The target was an ACT domain-containing protein.

Target sequence: MQEFNVSLADKPGELAEVASAVGENGINILGCVGMGRSSASVTMVTDDEEATAKVLKDMGRDFEANELLLTTLSNEPGALAKMATKLSDAGINIISFYIMKMEMDAADVALTTDNPEKTKEILGI

Starting antibody Fv, with heavy (H:) and light (L:) chains each numbered sequentially: VH: EVQLQQSGPELVKPGASVKISCKASGYDFIEFKFNWVKQSHGKNLEWIGLIIPFVGYTRYNQKFKGKATLTVDKSSRTAYMELLSLTSEDSAVYYCARGEISSSRADVWGAGTTVTVSS VL: DIQMTQTTSSLSASLGDRVTISCRASQDINEFLHWYQQKPDGTVNLLIFYADKLQSGVPSRFSGSGSGTDYSLTISNLEQEDIATYFCQQVHGNSYTFGGGTKLEIK

The two are predicted to dock like this:
């Protein structure tokens, strides 16, 4: 599964243009973060990565696609801190993290790291 | 070893409802989405909708909105479809088919569940 | 909804033939189209995805092509196991839709 990071110009309407093109092609955005501080970008996770890549290429947008890992945490205080500490102790940086769904006793989460293979091993995924 | 095992044939009366199941094995349930497809008279295929368990997302063909309800049980790794207010037009074979969350293709299909609505 | 038309509902051909099955969309679907094979026993297999990409494990005698509104599935060197009904499906719209199917029989 992939996370797309798309470069935007720091001006009005850039995110709307990308989101509209994706939506007009029947692609659902499952997670999205727009950032406009030092450089404008949007990070998105969609339900059709091959269609997303084609849409972005057709628009002439620069983007990167990164491996996205899926897992479930307990919905208890400190669960994220425990996972983050476990990865940190192994020398792994978390690059991005998403809470995709919150349930009564669990949270479905997605993340990217600088070492996806070792992350899978440590998390047992 | 990826398998989708669908529940057995159903014979039901008009006006009743039916709930059919699709149990997944041989892979991580959280990494997939499930499509449901109707086949009438062994010919026409109609997409009913999809469910993505990981994000709790459903999408329906408008024709089946109010007719079909898609749910999942993550603990039993089972997808469900409930059909309401059955008529003879609902008599068909119903398939579940899975694909990865990040793809629109359905690469594994169940064997189908025959629903027969008899007066 | 985007309508998918397979004008040929039934096709007879001989072993070893090259067969082309056509599919037309009511609007541009940007190559967001899949081809499925349904065997006589009801088994459904994915053959081609995104118009021209071959699914893993599918014989290379199957190929797909097309753009815009017009798409086709080609079977070269037809074999006995290719007796089936072939469906196109668009995945560009909010509702996915299938063509009416083309039943392939061997003379």
């Amino acid at each position: 599964m992939q996370e797309f990071n798309v470069s935007l110009a720091d001006k009005p309407g850039e995110l709307a243009e990308v989101a509209s093109a994706v939506g007009e092609n029947g692609i659902n955005i499952l997670g999205c973060v727009g950032m406009g501080r030092s450089s404008a970008s949007v990070t998105m996770v969609t339900d059709d990565e091959e269609a997303t890549a084609k849409v972005l290429k057709d628009m002439g947008r620069d983007f990167e696609a990164n491996e996205l890992l899926l897992t479930t945490l307990s919905n208890e205080p400190g669960a994220l801190a425990k996972m983050a500490t476990k990865l940190s102790d192994a020398g792994i940086n978390i690059i991005s993290f998403y809470i995709m769904k919150m349930e009564m006793d669990a949270a479905d989460v997605a993340l990217t790291t600088d070492n996806p293979e070792k992350t899978k091993e440590i998390l047992g995924i | 070893e990826v398998q989708l095992q669908q529940s057995g044939p159903e014979l039901v009366k008009p006006g009743a409802s039916v709930k059919i199941s699709c149990k997944a094995s041989g892979y991580d349930f959280i990494e997939f989405k499930f499509n449901w497809v109707k086949q009438s008279h062994g010919k026409n295929l109609e997409w009913i909708g999809l469910i993505i368990p990981f994000v709790g997302y459903t999408r329906y063909n408008q024709k089946f909105k109010g007719k079909a309800t898609l749910t999942v049980d993550k603990s039993s790794r089972t997808a469900y479809m409930e059909l309401l207010s059955l008529t003879s037009e609902d008599s068909a074979v119903y398939y579940c088919a899975r694909g990865e969350i990040s793809s629109s293709r359905a690469d594994v299909w169940g064997a189908g569940t025959t629903v027969t609505v008899s007066s | 909804d985007i309508q998918m038309t397979q004008t040929t509902s039934s096709l007879s051909a001989s072993l070893g033939d090259r067969v082309t099955i056509s599919c037309r969309a009511s609007q541009d679907i940007n190559e967001f189209l899949h081809w499925y094979q349904q065997k006589p026993d009801g088994t459904v297999n994915l053959l081609i995805f995104y118009a021209d990409k071959l699914q893993s494990g599918v014989p290379s005698r199957f190929s797909g092509s097309g753009s815009g509104t017009d798409y086709s599935l080609t079977i070269s060197n037809l074999e006995q196991e290719d007796i089936a009904t072939y469906f196109c499906q668009q995945v560009h719209g909010n509702s996915y839709t299938f063509g009416g199917g083309t039943k392939l029989e061997i003379k």

Every structure and effect described here came from computer predictions of the interface, and none was measured.

## Candidate 1: L:Phe32

It seemed that isoleucine in place of L:Phe32 left predicted affinity about where it was. In CDR-L1, the phenyl ring had rested against target Asn25, Ala51 and Lys54. The smaller isoleucine kept the first two contacts, while L:Glu31 formed a salt bridge with target Lys54, perhaps offsetting the lost packing. The parent sequence stayed unchanged.

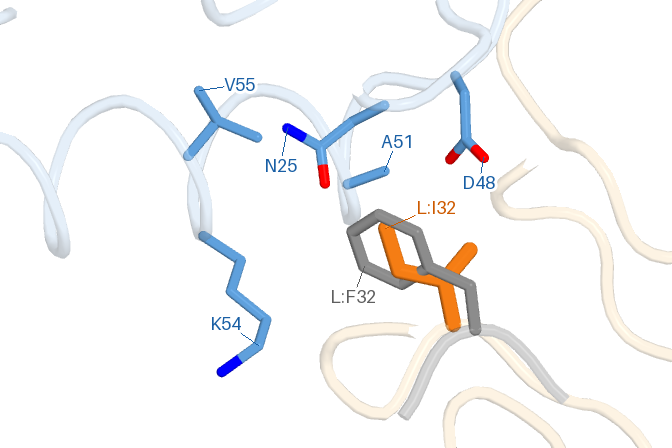
Isoleucine (orange) in place of L:Phe32 (gray), with target residues in blue, including Asn25, Ala51 and Lys54. Each close-up shows one of several predicted models, with close polar atoms joined by dashes; the discussion ignores those that don't recur across predictions.

## Candidate 2: H:Gly56

In simulations of the complex, the candidate with asparagine in place of H:Gly56 was predicted to bind less favorably than the parent sequence. This CDR-H2 glycine had only grazed target Lys101, and the variant could not be placed reliably. Glycine allows unusual backbone angles, so the loop may have depended on its flexibility or small size.

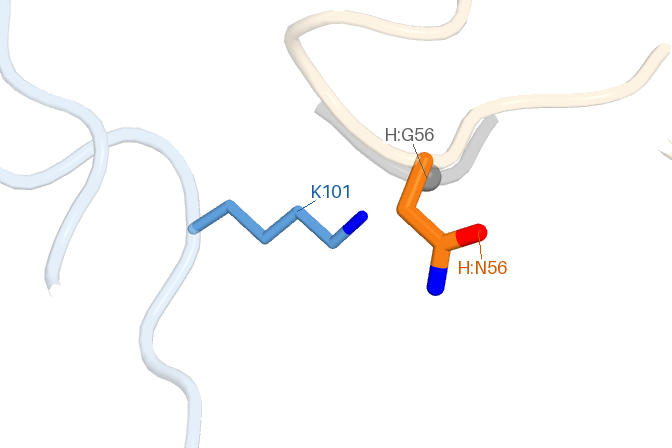
Asparagine in place of H:Gly56, with target Lys101.

## Candidate 3: H:Ile30

With threonine in place of H:Ile30, predicted binding went down. The CDR-H1 isoleucine had lightly touched target Leu70 and Thr72. Threonine is similarly branched but smaller and more polar, possibly a poorer neighbor for leucine, although no dependable structure emerged to support this.

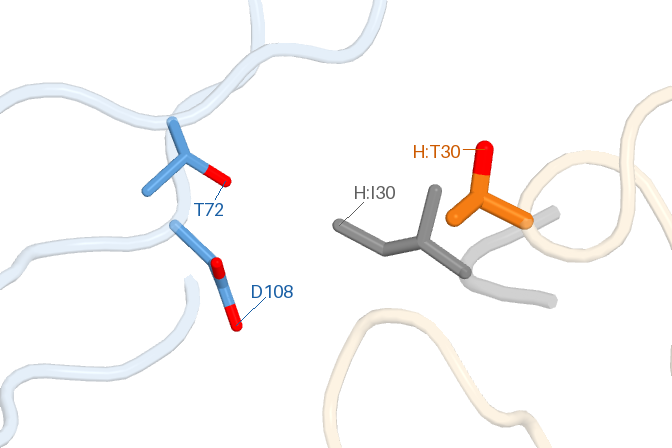
Threonine in place of H:Ile30, with target Thr72 and Asp108.

## Candidate 4: L:Asn94

As far as computed binding went, threonine in place of L:Asn94 was detrimental. The asparagine, in CDR-L3, had made only marginal contact with target Gly26, and the variant's position on the target was uncertain. The contacts did not explain the loss.

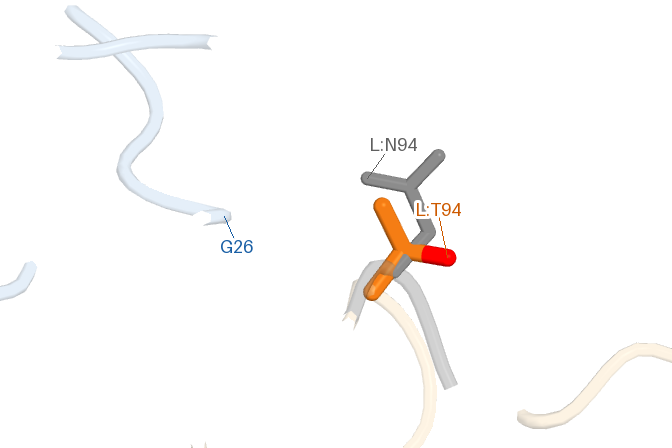
Threonine in place of L:Asn94, with target Gly26.

## Candidate 5: L:His92

Tyrosine in place of L:His92 appeared to leave predicted affinity lower. This CDR-L3 histidine had packed against target Asn25 and hydrogen-bonded to it, while its backbone bonded to that of target Gly26. The variant gave no trustworthy binding geometry, but a larger rigid ring may have fitted this polar site poorly.

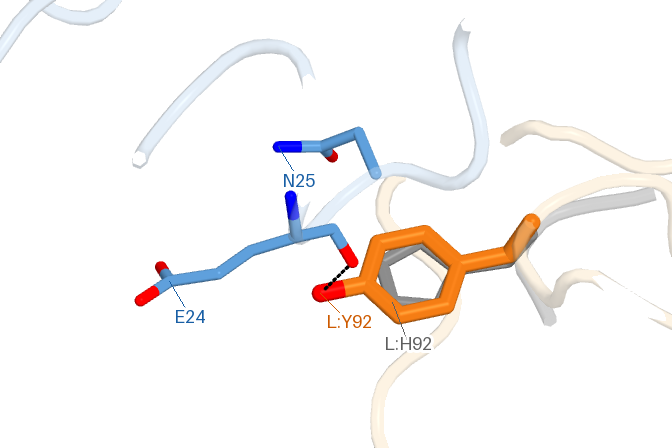
Tyrosine in place of L:His92, with target Glu24 and Asn25.

## Candidate 6: H:Ile52

In simulation, the candidate carrying asparagine in place of H:Ile52 showed weaker predicted binding than the parent sequence. The CDR-H2 isoleucine had brushed target Leu30 and Asp47. A polar amide might have removed useful hydrophobic bulk, though the new contacts could not be established.

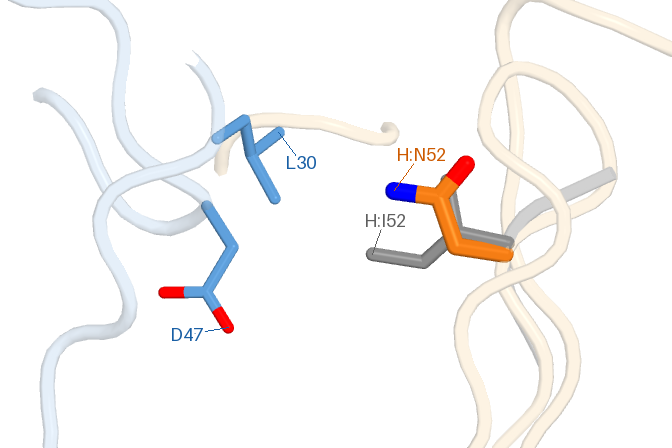
Asparagine in place of H:Ile52, with target Leu30 and Asp47.

## Candidate 7: L:Tyr50

With asparagine in place of L:Tyr50, predicted binding roughly stayed put. The CDR-L2 tyrosine had hydrogen-bonded to target Asp48 and lain against both Asp48 and Glu50. The variant's structure was too uncertain to show why losing the ring cost so little, and the parent sequence kept its tyrosine.

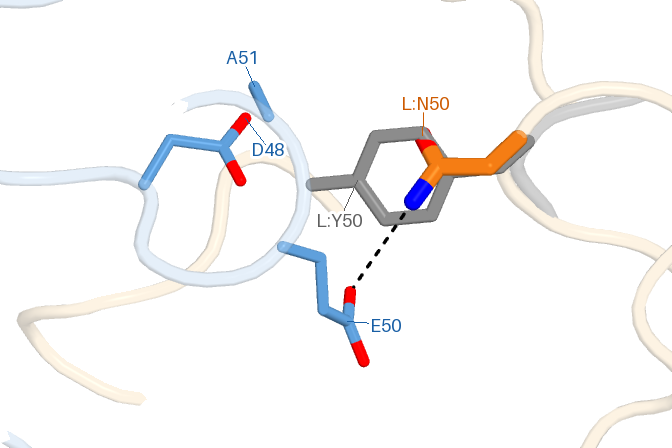
Asparagine in place of L:Tyr50, with target Asp48, Glu50 and Ala51.

## Candidate 8: L:His92

For modelled binding, arginine in place of L:His92 was beneficial. Arginine preserved the hydrogen bond and packing with target Asn25 and the backbone bond with Gly26, so the contacts alone did not explain the gain. Unlike tyrosine, it is flexible and positively charged, which may have suited a site beside target Glu24. This candidate became the parent sequence.

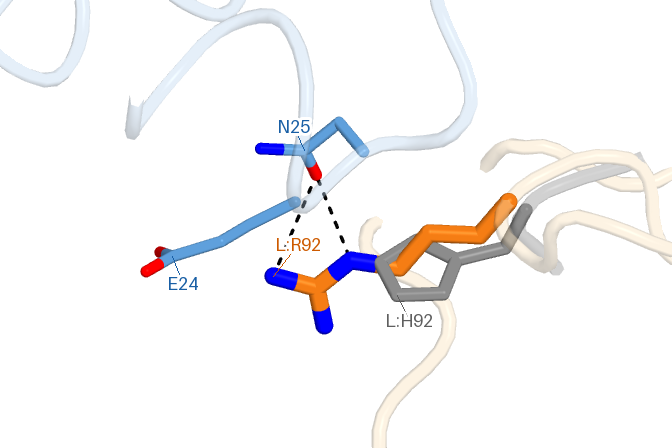
Arginine in place of L:His92, with target Glu24 and Asn25.

## Candidate 9: L:Val91

Glutamine in place of L:Val91 seemed to lower the expected affinity. Either residue at this CDR-L3 position scarcely reached target Asn25, and the differences lay in the heavy chain. H:Ile52 and H:Tyr57 gained packing on target Asp47 and Leu30, respectively, and H:Ser102 gained a backbone bond with target Glu50. However, H:Ser103 lost its backbone bond with target Asp47, and H:Lys74 lost its salt bridge with target Glu103, along with an unfavorable approach to Lys101. The mutation may have shifted how the whole antibody sat, at a net cost.

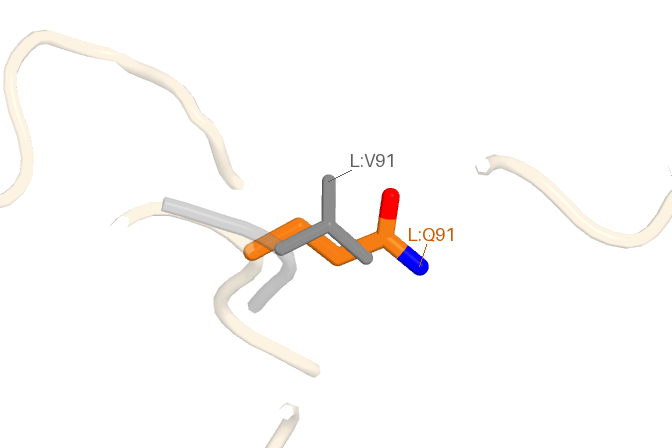
Glutamine in place of L:Val91, with no target residue near enough to draw.

## Candidate 10: H:Lys33

In the simulated complex, the candidate with leucine in place of H:Lys33 was predicted to bind far less favorably than the parent sequence. The CDR-H1 lysine had donated a hydrogen bond to the backbone of target Asp47. Leucine's side chain offers neither a donor nor a positive charge for that acidic region, a plausible reason for the drop, although the variant could not be positioned with confidence.

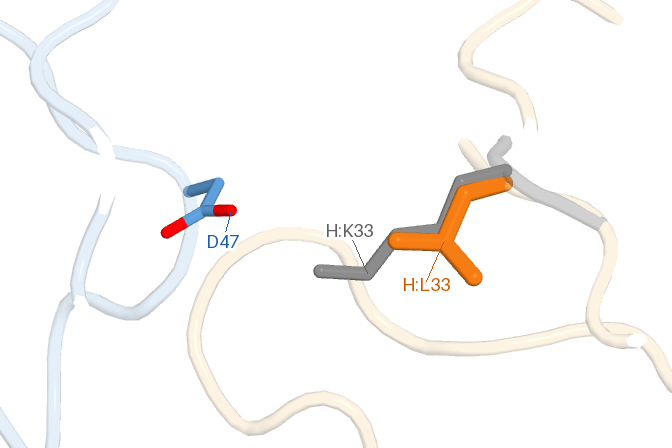
Leucine in place of H:Lys33, overlaid on the parent's pose, with target Asp47.

## Candidate 11: H:Ser103

With arginine in place of H:Ser103, predicted binding went up. The CDR-H3 serine had shared a backbone hydrogen bond with target Asp47, whereas arginine only skimmed the target's Asp47, Asp48, Glu49 and Glu50. Nearby, H:Arg105 gained a salt bridge with target Glu50. Extra positive charge facing four consecutive acidic residues probably helped even without close contact. The mutation was carried forward.

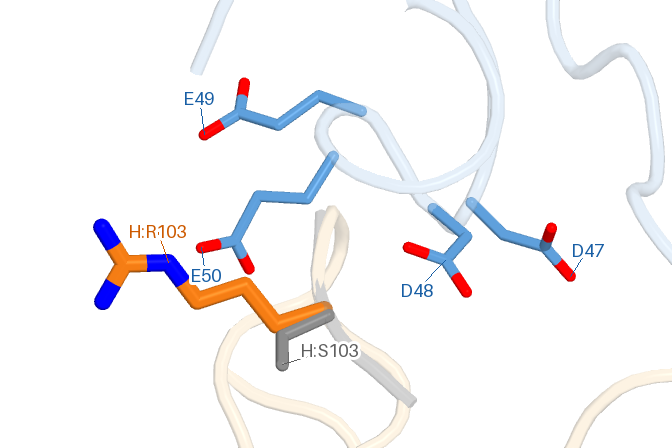
Arginine in place of H:Ser103, with target Asp47, Asp48, Glu49 and Glu50.

## Candidate 12: H:Ser104

In terms of computed binding, arginine in place of H:Ser104 was favorable. This CDR-H3 serine had hydrogen-bonded to target Asp48. The longer arginine formed a salt bridge there, packed against target Asp47 and Asp48, and hydrogen-bonded to the target backbone at Asn25 and Gly26.

Elsewhere, L:Asn30 gained a hydrogen bond to target Asn25, and L:Arg92 gained one to the backbone of target Glu24. These additions apparently outweighed H:Arg59 losing its hydrogen bond to target Gly26 and its salt bridge with Asp47. The mutation joined the parent sequence.

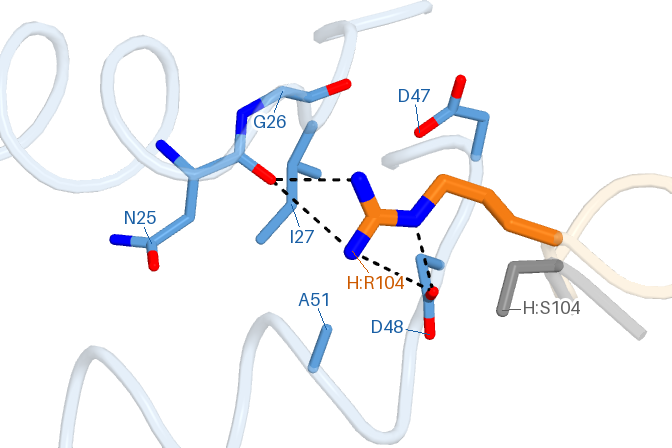
Arginine in place of H:Ser104, with target residues including Asn25, Gly26, Asp47 and Asp48.

## Candidate 13: H:Glu31

It appeared that lysine in place of H:Glu31 left predicted affinity higher. Both residues at this CDR-H1 position made only glancing contact with target Leu70, and H:Val55 lost its packing on target Met100, so direct contacts did not account for the improvement. Reversing the charge may have strengthened longer-range attraction to this acidic target. The lysine was kept.

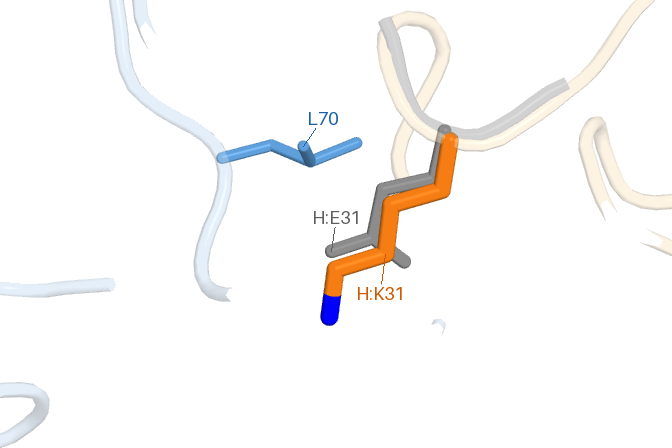
Lysine in place of H:Glu31, with target Leu70.

## Candidate 14: H:Val55

When modelled with the target, the candidate with tyrosine in place of H:Val55 was expected to bind much less favorably than the parent sequence. The CDR-H2 valine had sat loosely by target Leu30, Met100 and Lys101, whereas tyrosine pressed against target Met1, Leu30 and Met100. H:Ser102 also gained packing on target Met1, and H:Arg103 a salt bridge with target Glu49. Yet H:Phe54 lost its packing on target Thr71, as did H:Tyr57 on target Asn28. The bulky ring may have made its own contacts by displacing better-placed neighbors, and it was not retained.

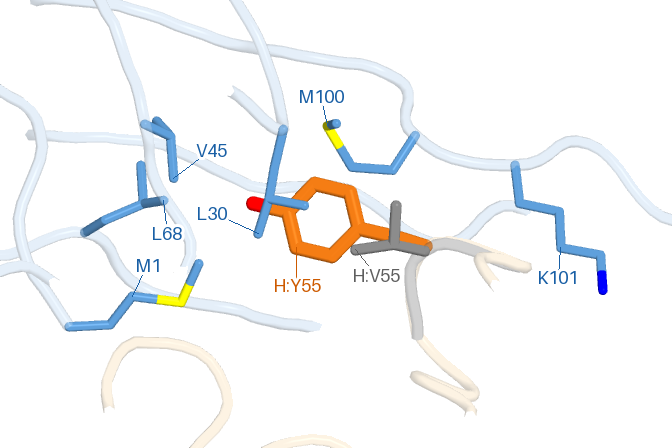
Tyrosine in place of H:Val55, with target residues including Met1, Leu30, Met100 and Lys101.

## The final design

The best design was candidate 13, with arginine in place of L:His92, H:Ser103 and H:Ser104, and lysine in place of H:Glu31. Its predicted binding was far better than that of the starting antibody.

Final sequence: VH: EVQLQQSGPELVKPGASVKISCKASGYDFIKFKFNWVKQSHGKNLEWIGLIIPFVGYTRYNQKFKGKATLTVDKSSRTAYMELLSLTSEDSAVYYCARGEISRRRADVWGAGTTVTVSS VL: DIQMTQTTSSLSASLGDRVTISCRASQDINEFLHWYQQKPDGTVNLLIFYADKLQSGVPSRFSGSGSGTDYSLTISNLEQEDIATYFCQQVRGNSYTFGGGTKLEIK

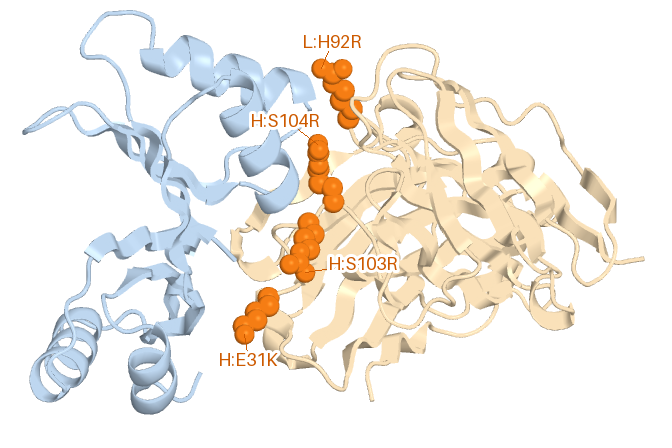
The whole final complex, with the target pale blue, the antibody pale orange and the mutated side chains as orange spheres.

The predictions favored positive side chains facing the target's acidic stretch from Asp47 to Glu50. In the confidently modelled final complex, H:Arg104 formed a salt bridge with target Asp48, and H:Arg103 and H:Arg105 did so with target Glu50. Backbone bonds from H:Ser102 to target Glu49 and from H:Arg103 to target Asp47 further secured the loop. Beside target Glu24 to Gly26, the preference was for a flexible hydrogen-bond donor, L:Arg92.

A largely hydrophobic patch held the aromatic H:Phe54 against target Leu70, Thr71, Met100, Asp108 and Val109. Around it, H:Ile30 packed on target Leu70, H:Tyr57 engaged target Asn28, and the framework residue H:Lys74 paired with target Glu103 and Asp108.

The predictions argued most strongly against leucine in place of H:Lys33 and a bulky ring in place of H:Val55. They also disfavored tyrosine in place of L:His92 and the polar replacements tried at H:Ile30, H:Ile52 and L:Val91, and they supported keeping H:Gly56 and L:Asn94, even though those two hardly met the target.